Mutations in a nanobody against a P-II family nitrogen regulator

The target, a P-II family nitrogen regulator from Actinomycetota: MMKIEAVVVRDRVETVMEAVEAATGHVGVTVIEAVGHGREKGITHEYRGRVFESRFLPKALMTFVVRDELADAVIEAIADAARTGHENGDGICWMTPVSGVTHNRTGAPLEEKEPA

The starting nanobody, numbered sequentially along its chain: QVQLVETGGGLVQPGGSLRLSCTASGFTSTITLRTWYRQAPGKQRELVAVITRKNIHANYTDSVRGRFTISRDNTKNMVYLQMNSLKPEDTAVYYCNVWAYDSWGQGTQVTVSS

Computed backbone of the complex, before any changes:
Amino acid sequence: MMKIEAVVVRDRVETVMEAVEAATGHVGVTVIEAVGHGREKGITHEYRGRVFESRFLPKALMTFVVRDELADAVIEAIADAARTGHENGDGICWMTPVSGVTHNRTGAPLEEKEPA
Amino acid sequence: QVQLVETGGGLVQPGGSLRLSCTASGFTSTITLRTWYRQAPGKQRELVAVITRKNIHANYTDSVRGRFTISRDNTKNMVYLQMNSLKPEDTAVYYCNVWAYDSWGQGTQVTVSS
Repeated sequence: MMKIEAVVVRDRVETVMEAVEAATGHVGVTVIEAVGHGREKGITHEYRGRVFESRFLPKALMTFVVRDELADAVIEAIADAARTGHENGDGICWMTPVSGVTHNRTGAPLEEKEPA
Repeated sequence: QVQLVETGGGLVQPGGSLRLSCTASGFTSTITLRTWYRQAPGKQRELVAVITRKNIHANYTDSVRGRFTISRDNTKNMVYLQMNSLKPEDTAVYYCNVWAYDSWGQGTQVTVSS
């Protein structure tokens, strides 16, 4: 199995999830909201009536664990959906081989379908 | 600018076949999902099929699975939808797109009627 991880602009999380689902069917995803320092222009914030610029921009770390045959399709879906049209800041995605993937409910190896 | 041109629609009898073609140009990336959508009168546009850049993986909405086949020719930048065993409920305007692109072509009308 492959673990696919991606750092994307926070506003793109839902679009990325939809693209992955459309390309591969239903796959689980875990999302960690984050802030990232990149080359793109900073975000202006307002707090207690004062305006200031933050160097850290809203990002998300998305994690998928998929069968090996789906890995390329997931990468392509993420790359297409994460693209904002700006020069920088669209993020990156990567894959890592993983073993021992276990269904927490059953304790069994993760399969295409749950046992009946 | 991405430009999308759909062709190959027409009038067919139930059980017939059509092959739709899509030209898309103006891409700035080599990683691109290609899609077909359709919109029947009075309904929302719905996803029909998706294919990856490398032709390794294709996915379909349940109502067309086993009857429709999406394919692509990357050397000609063409995407196709082979539609077999057509039913009246397949009547719609068919659109191709790239994923997350917010502009649409003219589409091509498919009408399945006696």

All structures and effects on binding described here were computed rather than measured, and may be mistaken.

1. I31H/V50H/K54N placed histidines in CDR1 and CDR2 and removed a positive charge from CDR2. The old residues had no assignable partners, because the starting design, the initial incumbent, could not be placed reliably on the target. The variant was predicted to bind more weakly. Its position was just as uncertain, so no contact explained the loss.

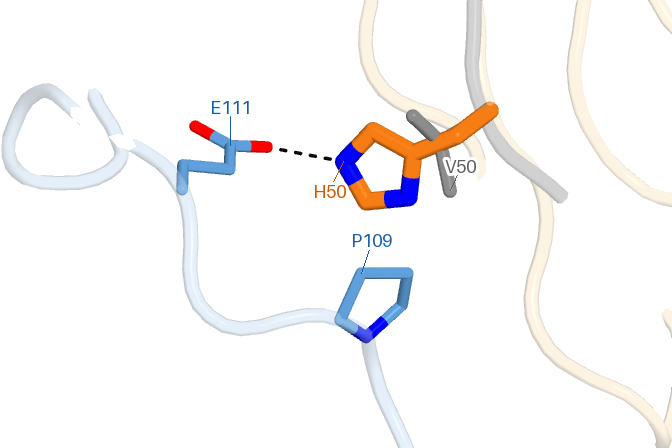
V50H near the target's Pro109 and Glu111, with the old binder laid onto the new pose; in the close-ups, old side chains are gray, new ones orange and target residues blue. Here and below, any dashes link polar atoms that lie close in one sampled model; a bond that most other predictions lack is treated as absent in the text.

2. L33I/A100G moved a side-chain branch closer to the CDR1 backbone and removed a methyl group from CDR3. Neither old residue had known contacts. Together the mutations were predicted to destabilize the complex. No dependable binding mode emerged, and the effects of altered shape and added flexibility could not be separated.

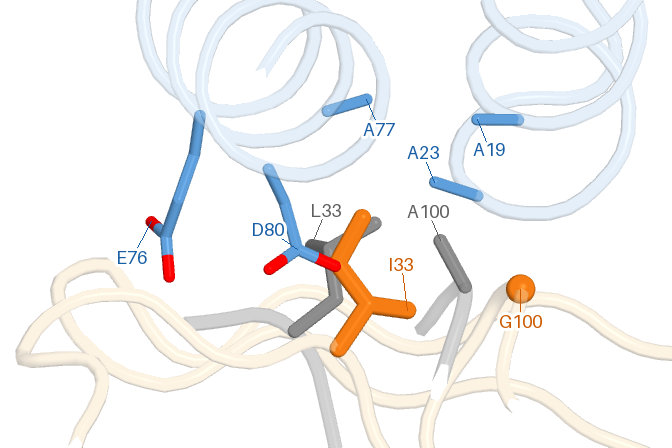
L33I/A100G with the target's Ala19, Ala23, Glu76, Ala77 and Asp80.

3. S29I/T52K exchanged small hydroxyl-bearing residues, both without defined partners, for a hydrophobic one in CDR1 and a cationic one in CDR2. Weaker binding was predicted. The orientation of the nanobody remained unresolved, leaving no structural explanation.

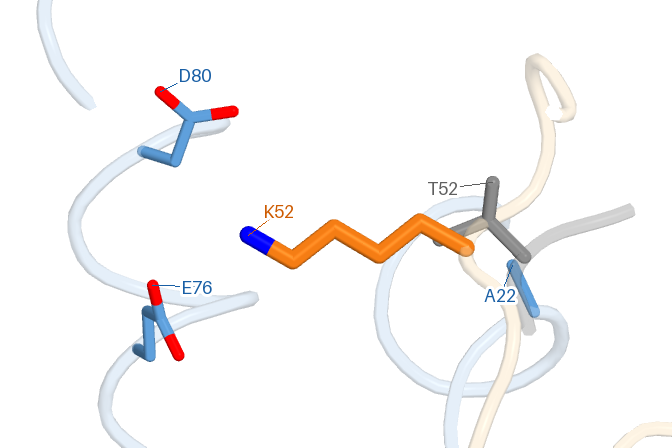
T52K near the target's Ala22, Glu76 and Asp80, with the old binder laid onto the new pose.

4. W99V reduced a broad CDR3 indole, whose contacts were undetermined, to a small branched side chain. This mutation was predicted to destabilize the complex. Valine offers much less surface for burial, which may have mattered, but the variant had no trustworthy geometry in which to check this.

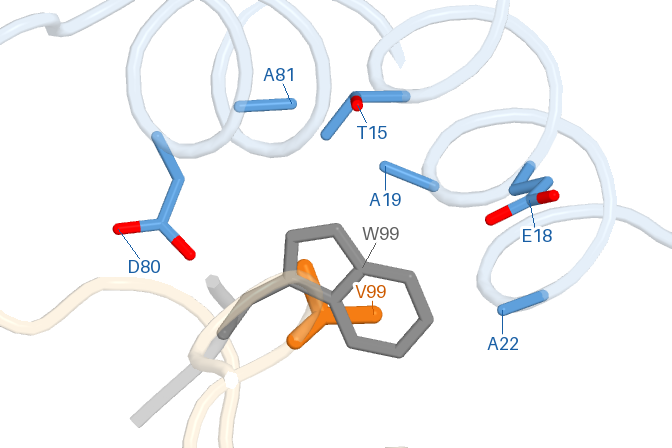
W99V with the target's Thr15, Glu18, Ala19, Ala22, Asp80 and Ala81.

5. T32K/L33E put opposite charges side by side in CDR1, replacing neutral residues with no established contacts. The variant was predicted to bind more weakly than the starting design. It too lacked a credible placement, so neither charge could be singled out.

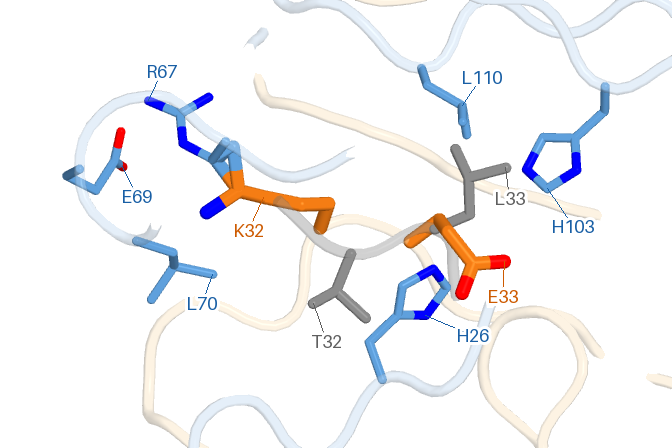
T32K/L33E near the target's His26, Arg67, Glu69, Leu70, His103 and Leu110, with the old binder laid onto the new pose.

6. S29D/I31F gave CDR1 a carboxylate and an aromatic ring where the old residues had no identifiable partners. The pair was predicted to stabilize the complex, and this variant became the incumbent. The nanobody now had a defined position against two target helices. Its Asp29 formed a salt bridge with Arg83 in a target loop, though it also lay near the like-charged Asp80, while its Phe31 grazed the target's Glu76, Asp80 and Arg83. The salt bridge may have helped orient CDR1, but neither mutation was tested alone.

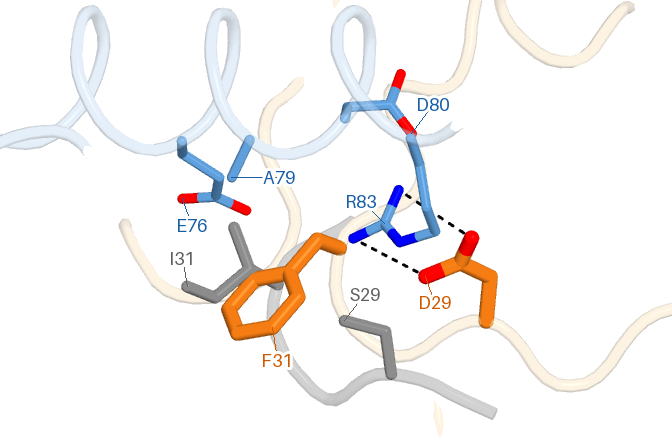
S29D/I31F with the target's Glu76, Ala79, Asp80 and Arg83.

7. L33H/K54N altered two interface residues. In CDR1, Leu33 had packed against the target's Ala23, Ala77 and Asp80, with a hydrogen bond from its backbone to Asp80. In CDR2, Lys54 had rested on the target's Glu76 and bonded to it through the main chain. Much weaker binding was predicted, and the defined binding mode disappeared. A polar imidazole probably suited the alanine surface poorly, although losing a positive charge beside an acidic helix could also have contributed.

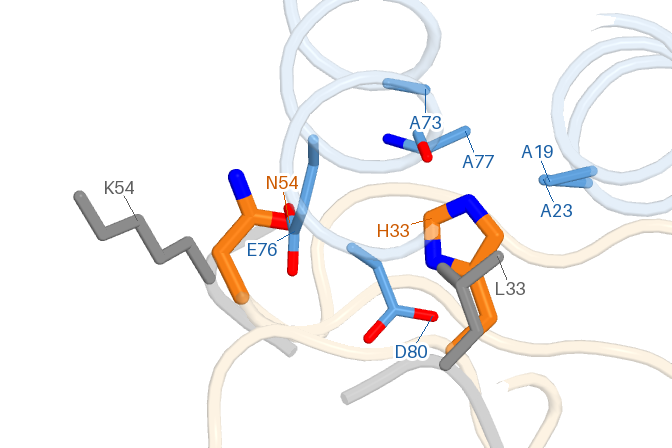
L33H/K54N near the target's Ala19, Ala23, Ala73, Glu76, Ala77 and Asp80, with the variant laid onto the earlier design's pose.

8. L33R alone replaced the leucine that spanned the target's Ala23 and Ala77 and adjoined Asp80. It was predicted to destabilize the complex severely. The nanobody could no longer be positioned with confidence. Despite the nearby aspartate, a long, charged side chain was probably hard to accommodate against the methyl groups of two helices.

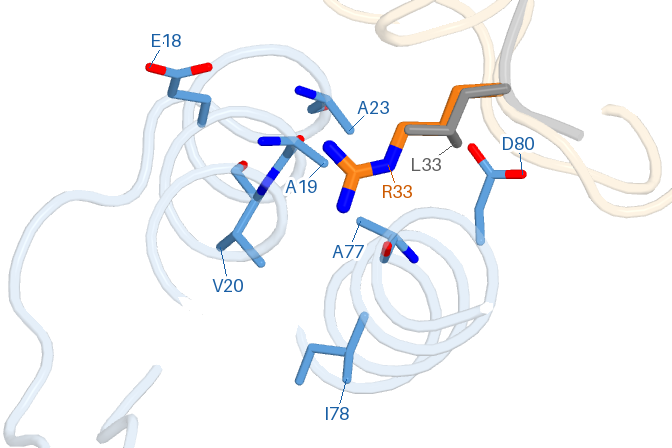
L33R near the target's Glu18, Ala19, Val20, Ala23, Ala77, Ile78 and Asp80, with the variant laid onto the earlier design's pose.

9. I56Q substituted a polar amide for a CDR2 isoleucine that made no persistent contact with the target. The variant was predicted to bind more tightly and took over as the incumbent. Gln56 also stayed clear of the target, so contacts did not explain the gain. An indirect effect on the loop's conformation was possible.

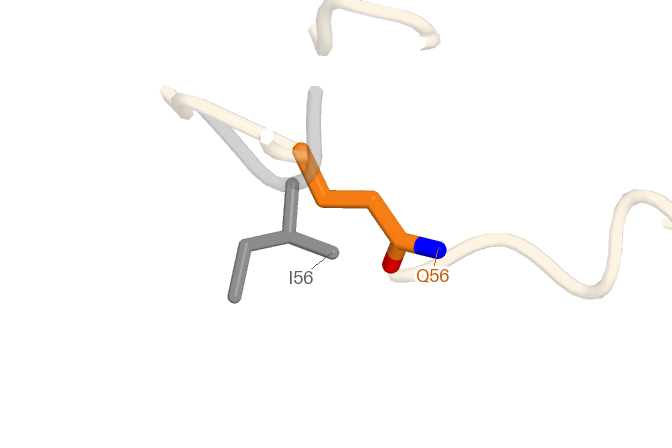
I56Q, with no target residue close enough to be drawn.

10. W99V/A100R changed adjacent CDR3 residues. Trp99 had covered Glu18, Ala19 and Ala22 on a target helix, whereas Ala100 had no lasting partner. The combination was predicted to destabilize the complex. Val99 reached only the target's Ala19, while Arg100 lay against Asp80, Ala81 and Arg83 and hydrogen-bonded to the backbone of Asp80. These additions apparently failed to make up for the indole's lost coverage, though the two effects were not separated.

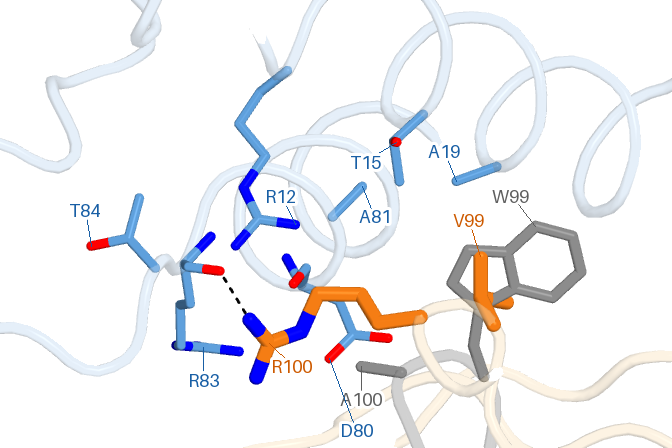
W99V/A100R with the target's Arg12, Thr15, Ala19, Asp80, Ala81, Arg83 and Thr84.

11. W99K put a flexible cation in place of the indole lying across the target's Glu18, Ala19 and Ala22. The result was predicted to bind far more weakly. Lys99 merely brushed the target's Glu18 and Asp80, forming no salt bridge. As with valine, the likely deficit was a broad, flat surface to cover the alanines.

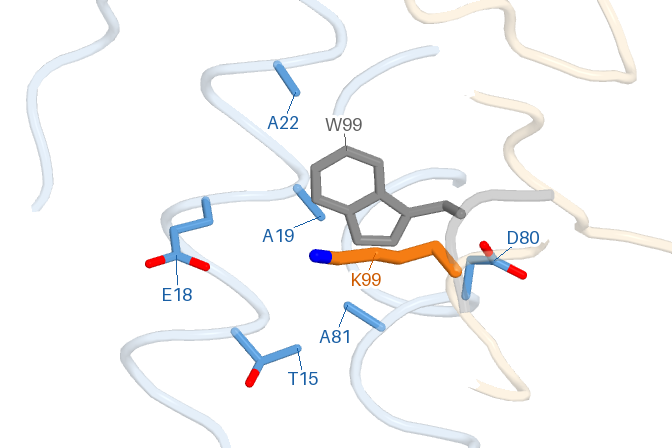
W99K with the target's Thr15, Glu18, Ala19, Ala22, Asp80 and Ala81.

12. N59Y enlarged a CDR2 residue that had hydrogen-bonded to the backbone of the target's Ala22 and packed against Ala23. A large destabilization of the complex was predicted, and no reliable arrangement remained. Carbonyls near the end of a helix are natural partners for a compact amide, and tyrosine probably could not reproduce that bond in the same space.

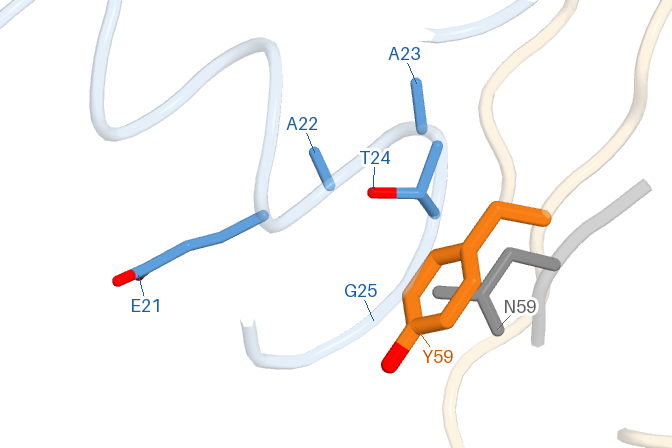
N59Y with the target's Glu21, Ala22, Ala23, Thr24 and Gly25.

13. L33F kept a hydrophobic side chain at the CDR1 position touching the target's Ala23, Ala77 and Asp80, but made it larger and aromatic. The variant was predicted to bind much more weakly. Phe33 retained those partners and the backbone bond to Asp80, yet the nanobody's Val50 lost its contact with the target's Ala23. The ring may have disturbed the neighboring packing, suggesting that hydrophobicity alone was insufficient.

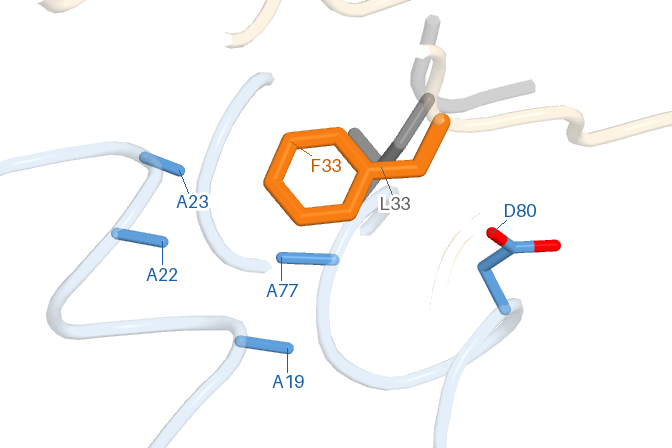
L33F with the target's Ala19, Ala22, Ala23, Ala77 and Asp80.

14. L33V shortened the same leucine, which had bridged the target's Ala23 on one helix and Ala77 and Asp80 on the other. It was predicted to destabilize the complex greatly. Val33 kept the backbone bond and packed against the target's Glu76, Ala77 and Asp80, but no longer reached Ala23. Taken with the larger replacements, this suggested a site closely matched to leucine's length and shape.

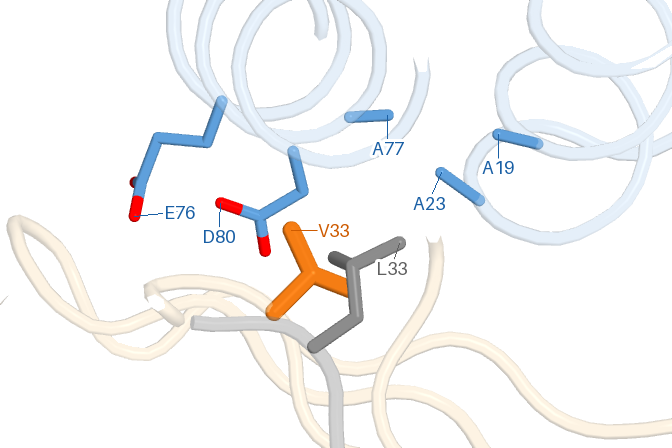
L33V with the target's Ala19, Ala23, Glu76, Ala77 and Asp80.

15. F31Y/L33Y/A100T added hydroxyl-bearing side chains to CDR1 and CDR3. Phe31 had only skimmed the target's Asp80, Leu33 had sat on the alanines of both helices, and Ala100 had been free of steady contacts. Binding was predicted to be far weaker, with no well-defined complex. Tyr33 was a plausible cause, given the result with phenylalanine, but it was not isolated.

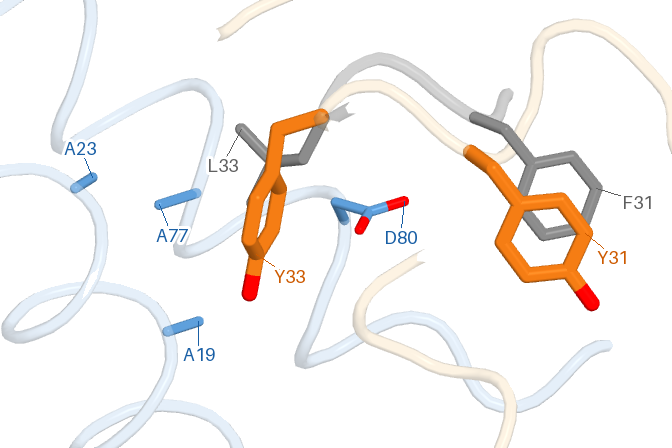
L33Y and F31Y with the target's Ala19, Ala23, Ala77 and Asp80.

16. F31E/T52R/R53K redistributed charge across CDR1 and CDR2. Phe31 had lightly touched the target's Asp80, Thr52 had packed against its Ala73, and the backbone of Arg53 had bonded to its Glu76. The mutations were predicted to destabilize the complex heavily, and the binding mode became uncertain. Glu31 may have been repelled by the target's Asp80, or Arg52 may have been too large for the space over Ala73.

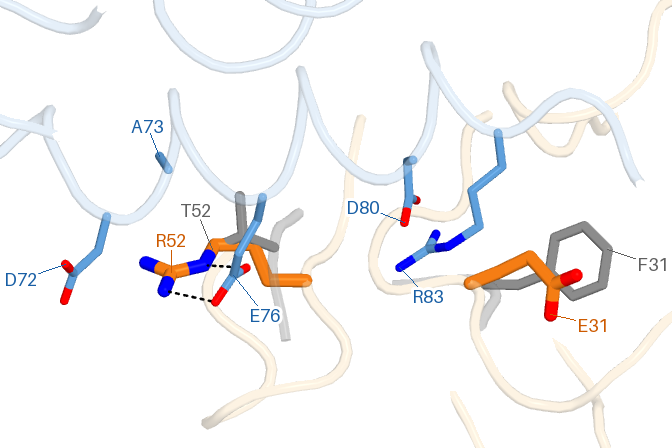
T52R and F31E with the target's Asp72, Ala73, Glu76, Asp80 and Arg83.

17. F31L/L33Y/W99Y reshaped three hydrophobic residues: Phe31 at the edge of the target's Asp80, Leu33 on its Ala23, Ala77 and Asp80, and Trp99 on its Glu18, Ala19 and Ala22. The variant was predicted to bind much more weakly, although new contacts formed. Tyr33 hydrogen-bonded to the backbone of the target's Ala19, the main chain of Tyr99 bonded to the target's Arg12 and Asp80, and the nanobody's Ala100 met the target's Asp80 and Arg83. However, Tyr33 lacked leucine's backbone bond to Asp80, Tyr99 missed Ala22, and Val50 again left the target's Ala23. Disturbed packing over the alanines probably outweighed the additions.

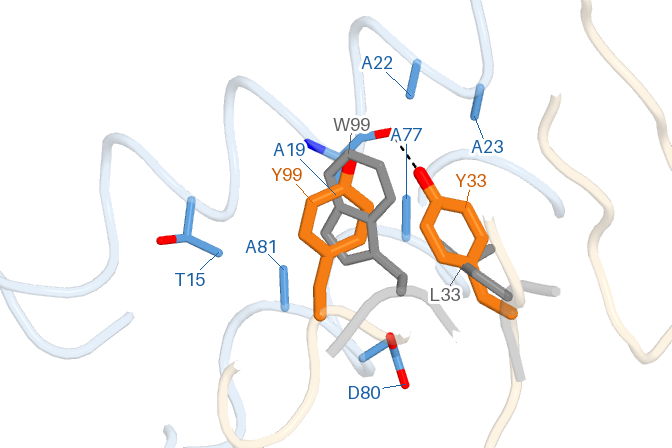
W99Y and L33Y with the target's Thr15, Ala19, Ala22, Ala23, Ala77, Asp80 and Ala81.

18. T32R/T52I/N59L replaced three small polar residues. Thr32 had made glancing contact with the target's Glu76 and Asp80, Thr52 had rested on its Ala73, and Asn59 had bonded to the backbone of its Ala22. The prediction was a strongly destabilized complex, for which no dependable geometry was obtained. Leucine, like tyrosine, lacked the amide of Asn59, but added bulk at positions 32 and 52 could equally have been responsible.

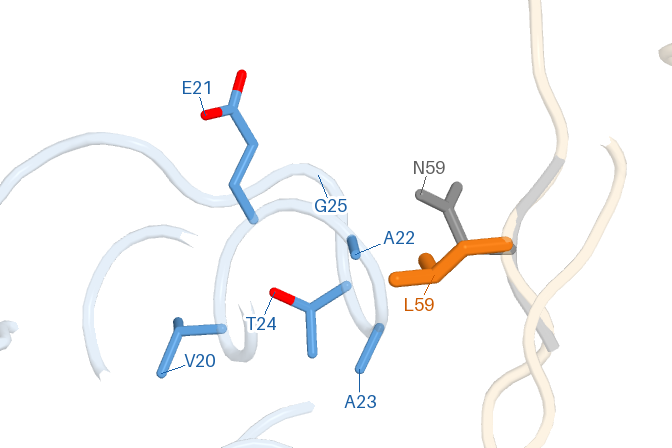
N59L near the target's Val20, Glu21, Ala22, Ala23, Thr24 and Gly25, with the variant laid onto the earlier design's pose.

19. T32S/T52S/A100Q removed a methyl group from each of two threonines and lengthened a CDR3 residue. Thr32 had grazed the target's Glu76 and Asp80, Thr52 had packed against its Ala73, and Ala100 had lacked a stable partner. The variant was predicted to bind more tightly and became the incumbent. Ser32 packed against Glu76 and bonded through its backbone to Asp80, Ser52 retained Ala73, and Gln100 just reached the target's Arg12 and Thr15. The nanobody's Phe31, Lys54 and His57 also gained packing against the target's Asp80, Asp72 and Leu70, respectively. The smaller serines may have let the loops settle closer to the helix, though no single mutation could be credited.

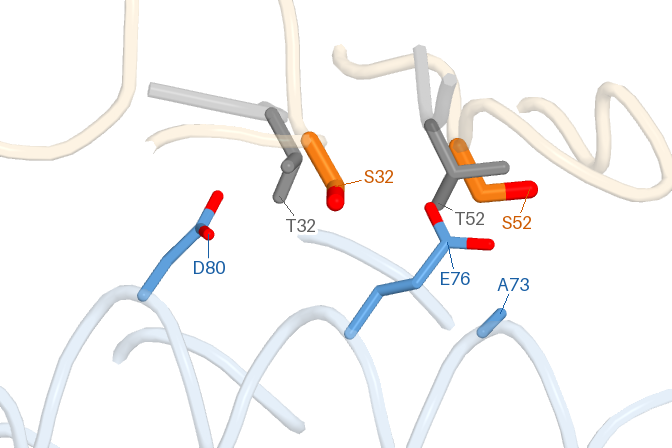
T32S/T52S with the target's Ala73, Glu76 and Asp80.

The best design overall carried S29D/I31F/T32S/T52S/I56Q/A100Q and was predicted to bind far more tightly than the start, with moderate confidence in the modelled interface.

Its sequence: QVQLVETGGGLVQPGGSLRLSCTASGFTDTFSLRTWYRQAPGKQRELVAVISRKNQHANYTDSVRGRFTISRDNTKNMVYLQMNSLKPEDTAVYYCNVWQYDSWGQGTQVTVSS

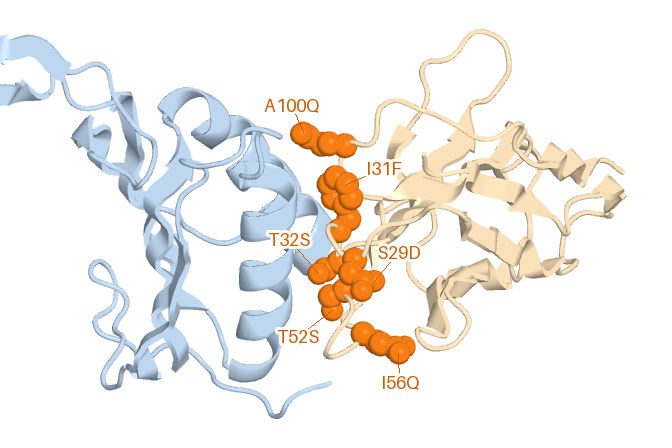
The whole final complex, with the target pale blue, the binder pale orange and the side chains that differ from the start as orange spheres.

The predictions favored a binder that fitted closely over the alanines of two target helices. Leucine at binder position 33 spanned the target's Ala23 and Ala77, and every variant that replaced it fared worse. Position 99 favored the broad ring of tryptophan, which finally covered the target's Glu18, Ala19, Ala22, Asp80 and Ala81. The binder's Val50 and framework Leu47 added nonpolar packing around the target's Ala22, while the amide of binder Asn59 bonded to the backbone of the target's Glu21 and Ala22.

Along the target's acidic helix, the predictions favored close main-chain approach. The binder's Ser32 and Leu33 made backbone bonds to Asp80, and its Arg53 and Lys54 did so to Glu76. Small side chains at binder positions 32 and 52 suited this arrangement, although they were tested only in combination. At the margins, the binder's Lys54 formed a salt bridge with the target's Asp72, its His57 packed against Thr24, Leu70 and Ala73, and its Thr30 engaged Arg83. The earlier salt bridge from binder Asp29 was not among the final contacts.

The predictions disfavored charge or a change of size at binder position 33, smaller side chains at 99, and replacement of the amide at 59 with a bulky hydrophobic group. Although the target surface was rich in carboxylates, adding positive residues did not pay off in any variant tried, and new hydrogen bonds did not rescue designs that had lost packing over the alanines.